Interviewer: Which surface of the target does this binder cover?

Designer: A patch of helices and adjoining loops on an AAA+ ATPase domain-containing protein, where an exposed phenylalanine sits among charged and polar residues. The binder is a 64-residue minibinder with two helices. Nothing here has been made or tested, so structures and binding effects alike are predictions.

Interviewer: The target sequence is MAASSHLLITGRPGIGKTTLIKWAVEMARRLSIPFTGFYTEEIREKGERTGFRVISLTDGKADILALKGAESRFKVGKYGVFVDRFESIAIPAIKGSTLLVIVDEIGKMELHSERFKEIVRSLLRGFHPRLLATIQEKSLRLLDSWGVRDRVQLLRLEKKGDERAREAISRWIENLRHEKDQSL

The starting binder, our first reference, is MEKIRKFLEEFAENFPEQLPLYRRNFLEDAEKTSPEEAFRKFERDVRRQFLAALRELRKVVKSE

Backbone model:
Amino acid sequence: MAASSHLLITGRPGIGKTTLIKWAVEMARRLSIPFTGFYTEEIREKGERTGFRVISLTDGKADILALKGAESRFKVGKYGVFVDRFESIAIPAIKGSTLLVIVDEIGKMELHSERFKEIVRSLLRGFHPRLLATIQEKSLRLLDSWGVRDRVQLLRLEKKGDERAREAISRWIENLRHEKDQSL
Amino acid sequence: MEKIRKFLEEFAENFPEQLPLYRRNFLEDAEKTSPEEAFRKFERDVRRQFLAALRELRKVVKSE
Repeated sequence: MAASSHLLITGRPGIGKTTLIKWAVEMARRLSIPFTGFYTEEIREKGERTGFRVISLTDGKADILALKGAESRFKVGKYGVFVDRFESIAIPAIKGSTLLVIVDEIGKMELHSERFKEIVRSLLRGFHPRLLATIQEKSLRLLDSWGVRDRVQLLRLEKKGDERAREAISRWIENLRHEKDQSL
Repeated sequence: MEKIRKFLEEFAENFPEQLPLYRRNFLEDAEKTSPEEAFRKFERDVRRQFLAALRELRKVVKSE
């Protein structure tokens, strides 16, 4: 089967989307596929989630994405979103020259950044670089509004440790490697 | 022909939207490294975009 343009992963909060992204990053490294991007992690204090941080896959730089109870004009639930701090990490990580861009996550917090939204839309409308991303279920409507639903292979995670999802990602990444080797 | 026409229209609409990003990247790269290195990255990005688009168009043509 020929690879579709981009691969998006969705599923319930806590189902293991970030873990799957980290697994895919290690596979891309093993296959020597040039990539950039970012992922997010929970900030926990004494077992309770108090916020989220964003981490660059290229250089490991990190900053705060959101904190519970923080004052911000940008909010998601009880979390104040630090758009400028998110952008300082995320935007350099997803712009520029590479074969693969990896994003965890296209969600309500990240989408407060108009700059991030603009770049994601451009990536999804283009053919290079390829996007591998996690996306919140509620954000899937953006694919329809941008007219890019047929540009995307969508994987829904239904359980933790989903081997079917790992196999699909493996095939998709392998196809990128073959495209890297093609010449005209 | 409907699939081919749709593909060409989408490409014509989408590619110009990427030009501001390519321009910004070129100017930033030229400042940080050199105009020559910036041009090589710019050329590579533009070439890869078109080659990827041509591969997809070929699949659409073959499906007709």

Each round edits the reference, the best design so far. What happens in round one, with F7G, L21A and E56F?

Designer: On the binder's first helix, F7 touches target F127 and L21 touches target I119. On its second, E56 also meets F127. Predicted binding is essentially unchanged, so the reference stays. G7 and A21 lose their contacts, F56 lies against target S4, F127 and R151, and the pose shifts. New contacts may offset the lost ones.

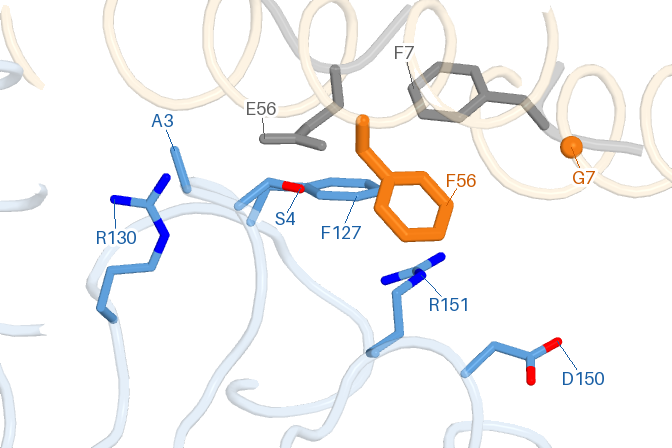
E56F and F7G near target S4, F127 and R151, with old side chains gray, new ones orange and target residues blue. These views use one predicted model apiece and draw its polar contacts as dashes; only those that persist from model to model count as bonds in the text.

Interviewer: What about F11I?

Designer: Binder F11, in the first helix, rests against target F127. Computed binding holds about level, and the edit is dropped. Isoleucine touches the same ring, suggesting that this contact needs no aromatic partner.

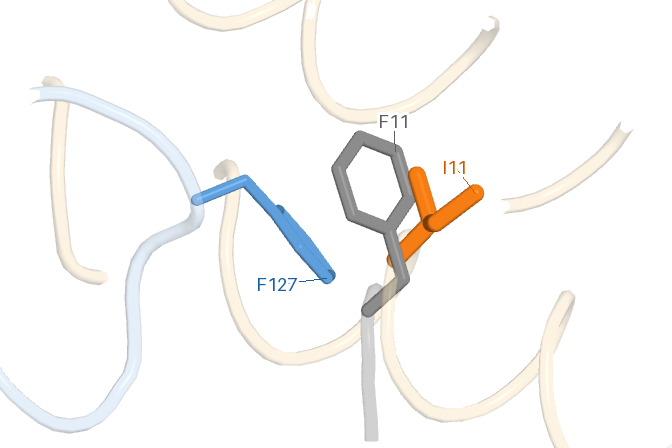
F11I beside target F127.

Interviewer: Round three combines E28K, D45E and Q49N.

Designer: Binder E28 forms a salt bridge with target K95. On the second helix, D45 hydrogen-bonds to target S97, and Q49 to the backbone of target F127 and H128. Predicted binding is reduced, and the edits are discarded. No reliable pose emerges. Charge reversal beside K95 or a shorter amide at 49 could be responsible, but their effects can't be separated.

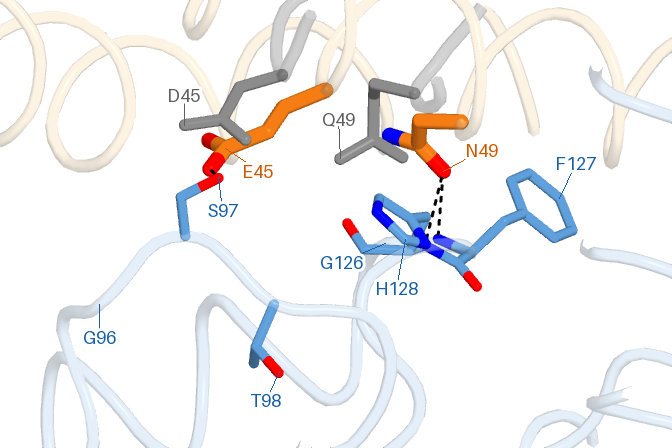
Q49N and D45E near target S97, F127 and H128.

Interviewer: And D45K alone?

Designer: This replaces the binder aspartate bonded to target S97. Computed binding goes up, making this the reference. K45 hydrogen-bonds to the backbone of target K95 and G96 while still touching S97. Lysine's reach and donor group probably suit the loop's carbonyl oxygens, to which a charged aspartate cannot donate.

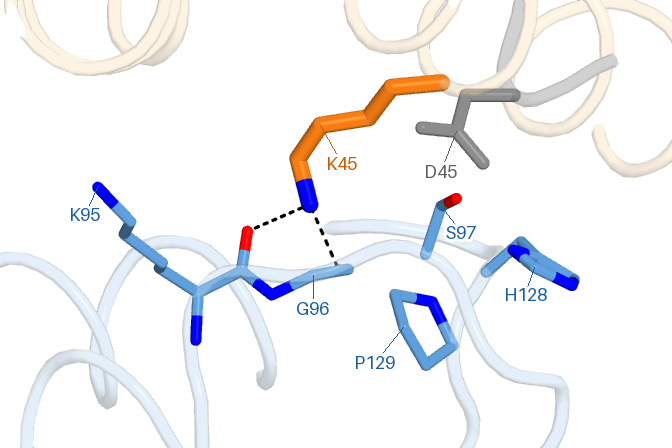
D45K beside target K95, G96 and S97.

Interviewer: How does Q49R fare?

Designer: Binder Q49 lies against target G126 and bonds to the backbone of F127 and H128. The edit is predicted to diminish binding greatly and is not kept. The binder has no dependable placement. Glutamine both donates and accepts hydrogen bonds, whereas the longer arginine only donates, so it may fit this loop poorly.

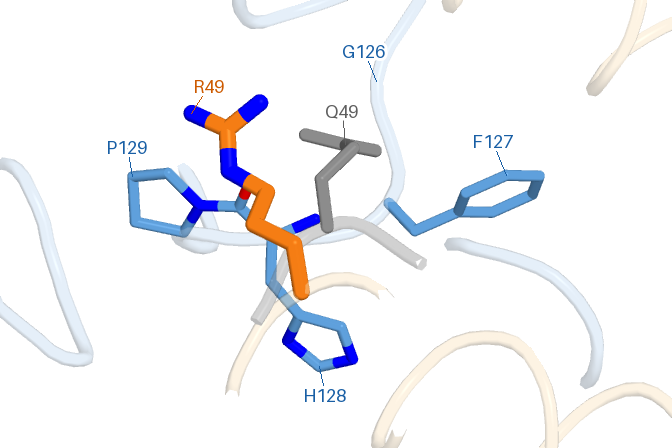
Q49R near target G126, F127 and H128.

Interviewer: Round six brings N25F, K41E and R48L.

Designer: Binder N25, on the first helix, touches target K95 and hydrogen-bonds to R115. On the second, K41 has no steady partner, while R48 bonds to target S97's backbone and touches H128. Predicted binding is improved, and all three enter the reference. F25 lies against target K95 and I119, E41 hydrogen-bonds to S97, and L48 retains the H128 contact. Added nonpolar burial and less positive charge near a basic patch may help, though no edit can be credited individually.

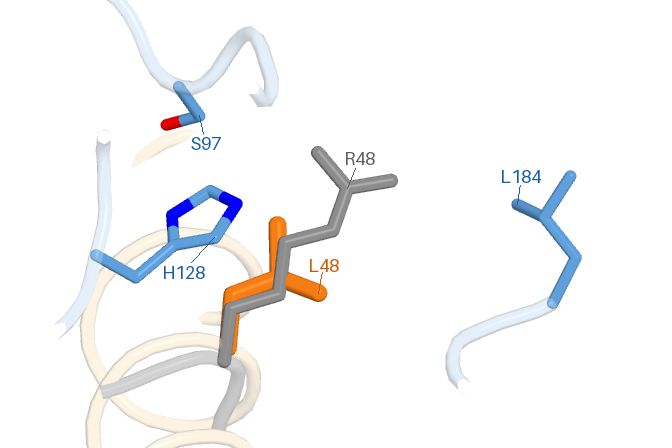
R48L near target S97, H128 and L184.

Interviewer: What does Q49R do in this new background?

Designer: Binder Q49 still bonds to the backbone of target F127 and H128. The predicted effect is strongly negative, so glutamine stays. Again the pose is uncertain, suggesting that the added edits cannot compensate for replacing it.

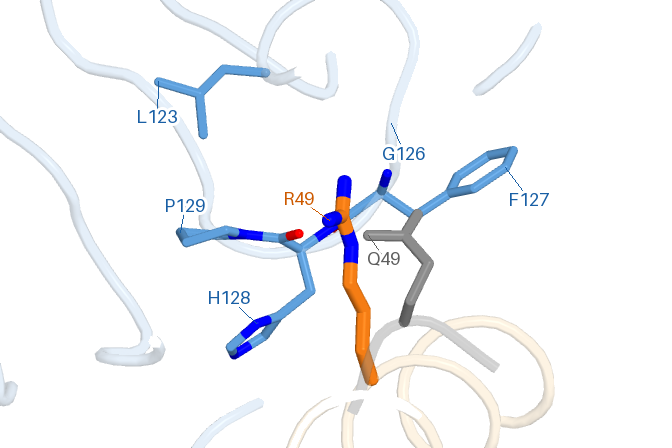
Q49R overlaid on the reference pose, near target G126, F127 and H128.

Interviewer: Next come Q18T, R24N and E28W.

Designer: All sit on the binder's first helix. In the reference, Q18 hydrogen-bonds to target S122, R24 pairs with E118, and E28 with K95 and R115. Computed binding goes down sharply, and none is retained. Without a trustworthy pose, I can only infer that removing both charged partners of this surface is costly.

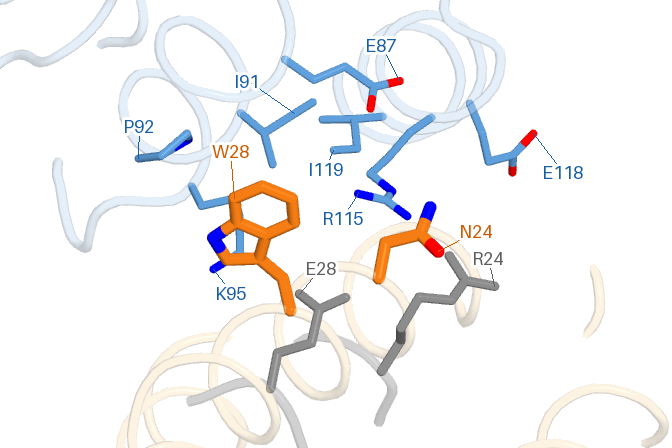
E28W and R24N near target K95, R115 and E118.

Interviewer: What about P20K, D29E and R44K?

Designer: Binder P20, within the first helix, has no steady target contact. D29 pairs with target K95, and R44 touches S97. Together they are predicted to boost binding greatly, giving a new reference. Neither K20 nor E29 holds a contact, K44 still touches S97, and binder E56 gains a hydrogen bond to target S4. The contacts don't explain so large a gain. Removing a proline may steady the helix, but that edit isn't isolated.

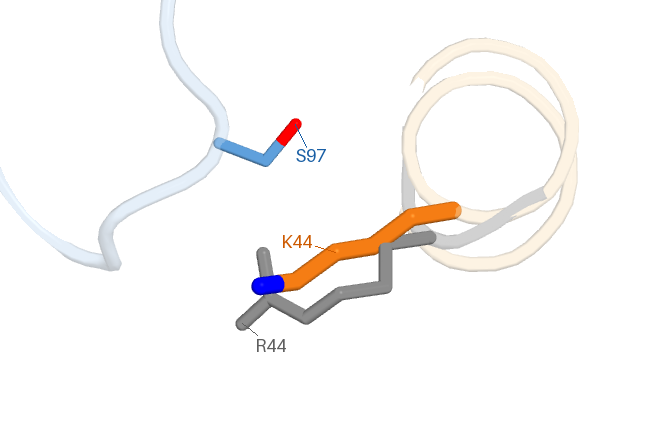
R44K beside target S97.

Interviewer: Round ten is I4V.

Designer: Binder I4, near the start of the first helix, makes no lasting target contact. Predicted binding is about unchanged, and isoleucine stays. Valine makes none either, so the missing carbon probably matters little to the interface.

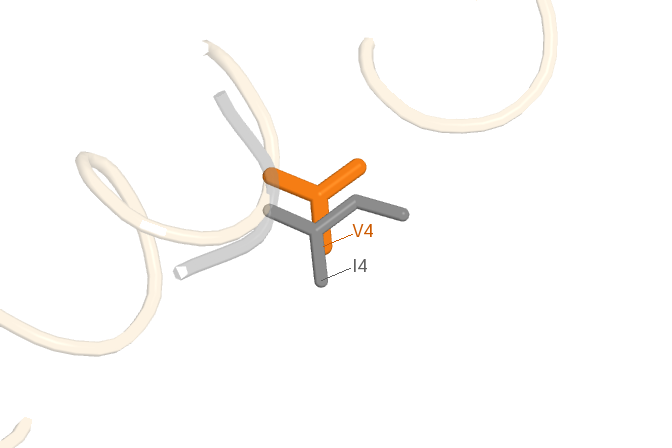
I4V, with no target residue close enough to draw.

Interviewer: How about N14D, Q49R and A53G together?

Designer: Binder N14 touches target R125, Q49 bonds to the F127 and H128 backbone, and A53 rests against F127. The predicted effect is negative, and the reference stands. D14 gains a salt bridge with R125, but R49 bonds to target S122 instead of the loop, and G53 only grazes F127. The new charge pair apparently cannot make up for a looser hold on the loop.

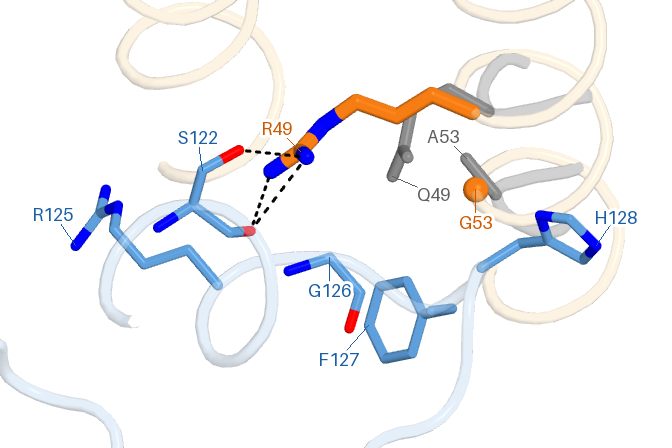
Q49R and A53G near target S122, F127 and H128.

Interviewer: And N14D and Q49R with R23V?

Designer: Binder N14 and Q49 start with those same contacts, while R23, on the first helix, has no regular partner. Predicted binding is greatly reduced, so the set is dropped. R49 again turns to target S122, neither D14 nor V23 holds a contact, and binder F7 leaves target F127. Losing the loop's backbone bonds is a plausible shared cause, though it doesn't explain the steeper fall here.

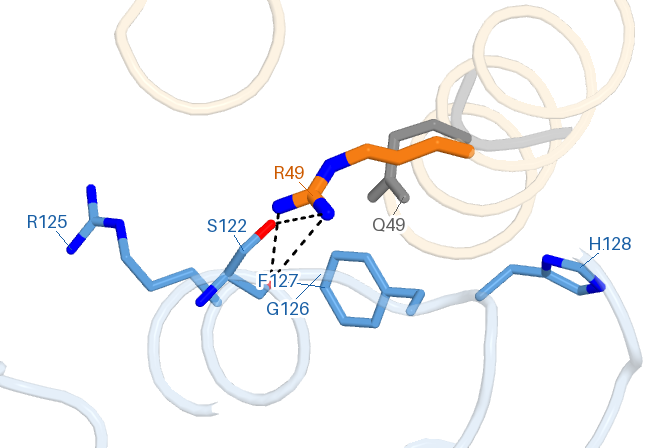
Q49R near target S122, G126 and F127.

Interviewer: Round thirteen has L21R, R24N and K44L.

Designer: Binder L21 lies against target E118 and I119, R24 forms a salt bridge with E118, and K44 touches S97. Computed binding goes down steeply, and the reference is kept. No convincing pose results. A charge beside nonpolar I119 and the loss of E118's partner are both suspects.

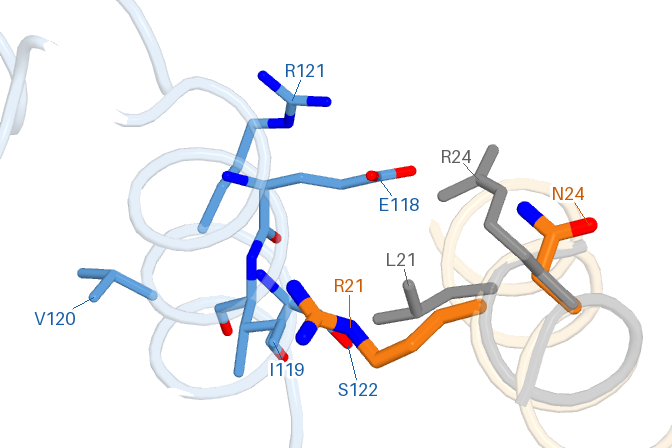
L21R and R24N overlaid on the reference pose, near target E118, I119 and S122.

Interviewer: What follows from F25I, E28I and K59Y?

Designer: Binder F25 touches target K95 and I119, E28 pairs with R115, and K59, late in the second helix, brushes S4. These edits are predicted to diminish binding substantially and aren't carried forward. I25 reaches K95 but not I119, I28 has no steady partner, and Y59 meets target A3. The lost packing and salt bridge probably outweigh the gains, which include binder E29 pairing with K95.

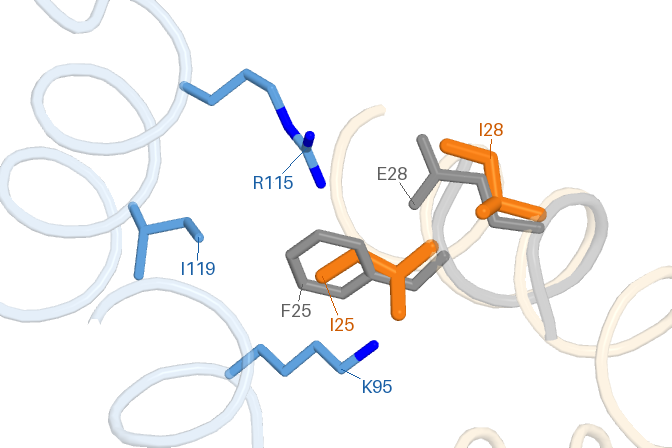
F25I and E28I near target K95, R115 and I119.

Interviewer: And E10R?

Designer: Binder E10, on the first helix, sits near the like charge of target D150. Predicted binding is virtually unchanged, so E10 remains. R10 forms a salt bridge with D150 and bonds to target G147's backbone, but also lies against positive R151. It may simply trade one repulsion for another.

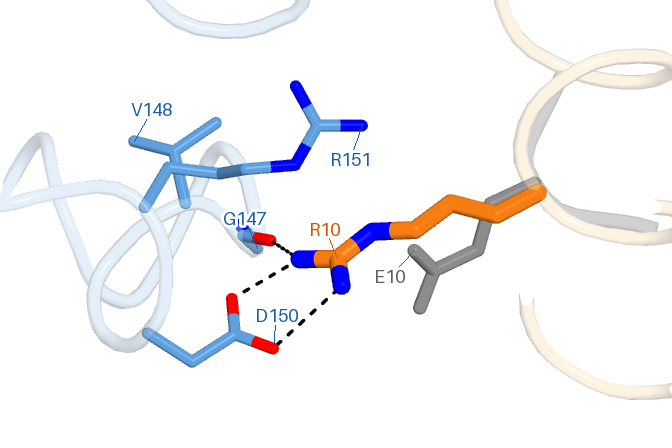
E10R near target G147, D150 and R151.

Interviewer: Round sixteen is Q49T.

Designer: This replaces the binder glutamine that meets target G126 and bonds to the F127 and H128 backbone. The predicted effect is heavily negative, and the edit is rejected. T49 scarcely reaches H128, and binder A53 loses F127. Threonine seems too short, so with arginine also faring poorly, the site appears to need both a particular length and an amide.

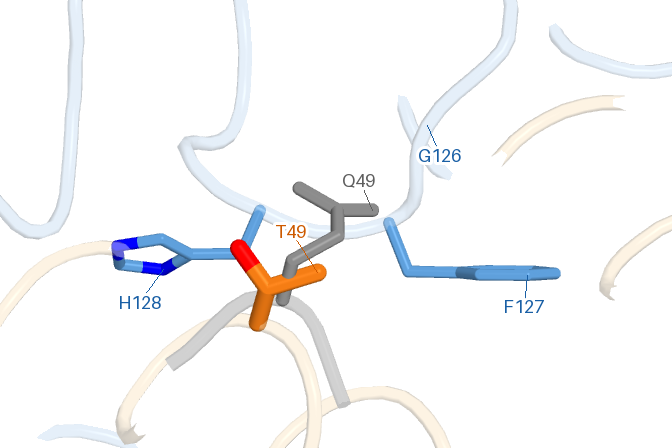
Q49T beside target G126, F127 and H128.

Interviewer: What of E41R, A52P and E56L?

Designer: All lie on the binder's second helix. E41 now only skims target S97, A52 touches F127, and E56 contacts F127 and hydrogen-bonds to S4. Computed binding goes far down, and none is adopted. The pose is unresolved. Proline could distort the helix beside F127, though the other edits may contribute.

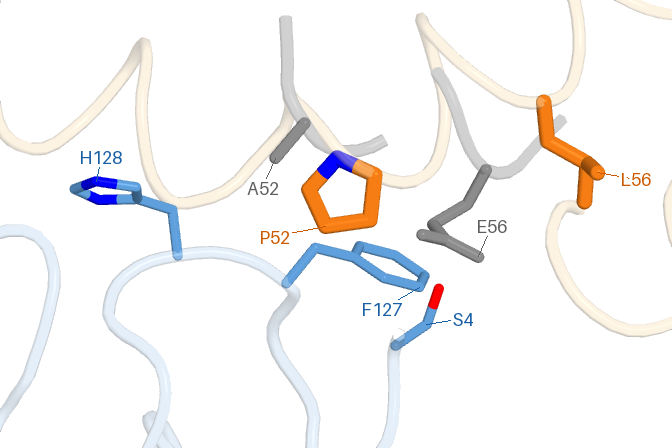
E56L and A52P overlaid on the reference pose, near target S4, F127 and H128.

Interviewer: And Q18Y, A52I and E56H?

Designer: Binder Q18 bonds to target S122's backbone, A52 rests against F127, and E56 meets S4 and F127. Predicted binding is markedly reduced, leaving the reference in place. There is no credible pose to inspect, but bulkier side chains at 18 and 52 might crowd the interface.

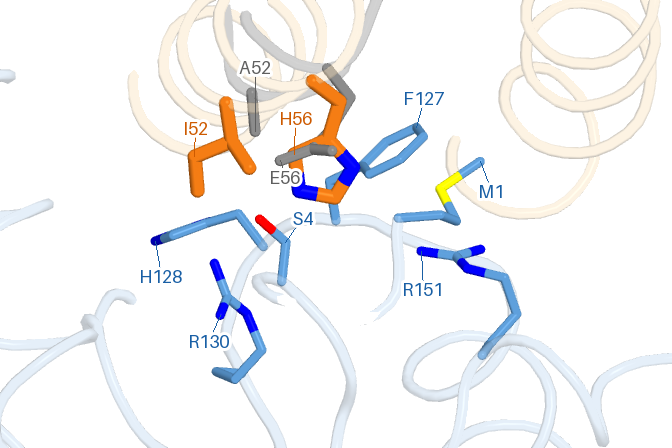
E56H and A52I near target S4, F127 and H128.

Interviewer: Which design is best overall?

Designer: The round nine reference, carrying P20K, N25F, D29E, K41E, R44K, D45K and R48L. Its predicted binding is greatly improved over the start, and its modelled interface is confident. Its sequence is MEKIRKFLEEFAENFPEQLKLYRRFFLEEAEKTSPEEAFREFEKKVRLQFLAALRELRKVVKSE

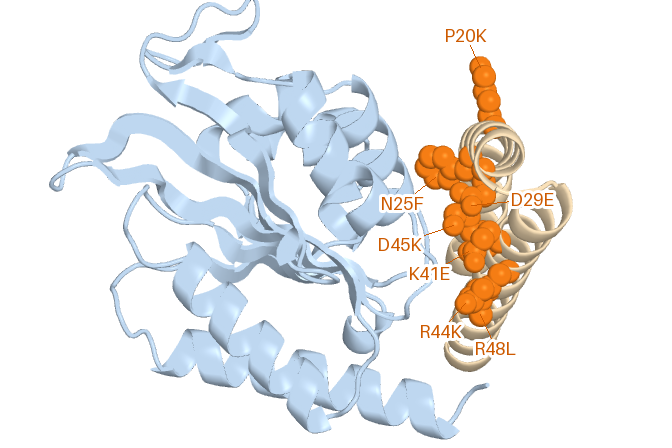
The final complex, with the target pale blue, the binder pale orange and side chains that differ from the start as orange spheres.

Interviewer: So what does this target want from a binder?

Designer: Most clearly, the predictions favor glutamine at binder position 49, bonding to the backbone of target F127 and H128, and lysine at 45, reaching the K95 to S97 loop.

Evidence from grouped edits is less certain. It favors nonpolar L21 and F25 against target I119, L48 against H128, and small alanines at 52 and 53 beside F127. It also supports binder R24 opposite target E118, E28 opposite R115, Q18 near S122, and a first helix without proline at 20. Binder positions 4, 10 and 11 tolerate the substitutions tried.

The predictions argue against replacing Q49, stripping those charge pairs, or putting proline or bulk at 52. An extra salt bridge alone does not guarantee better computed binding.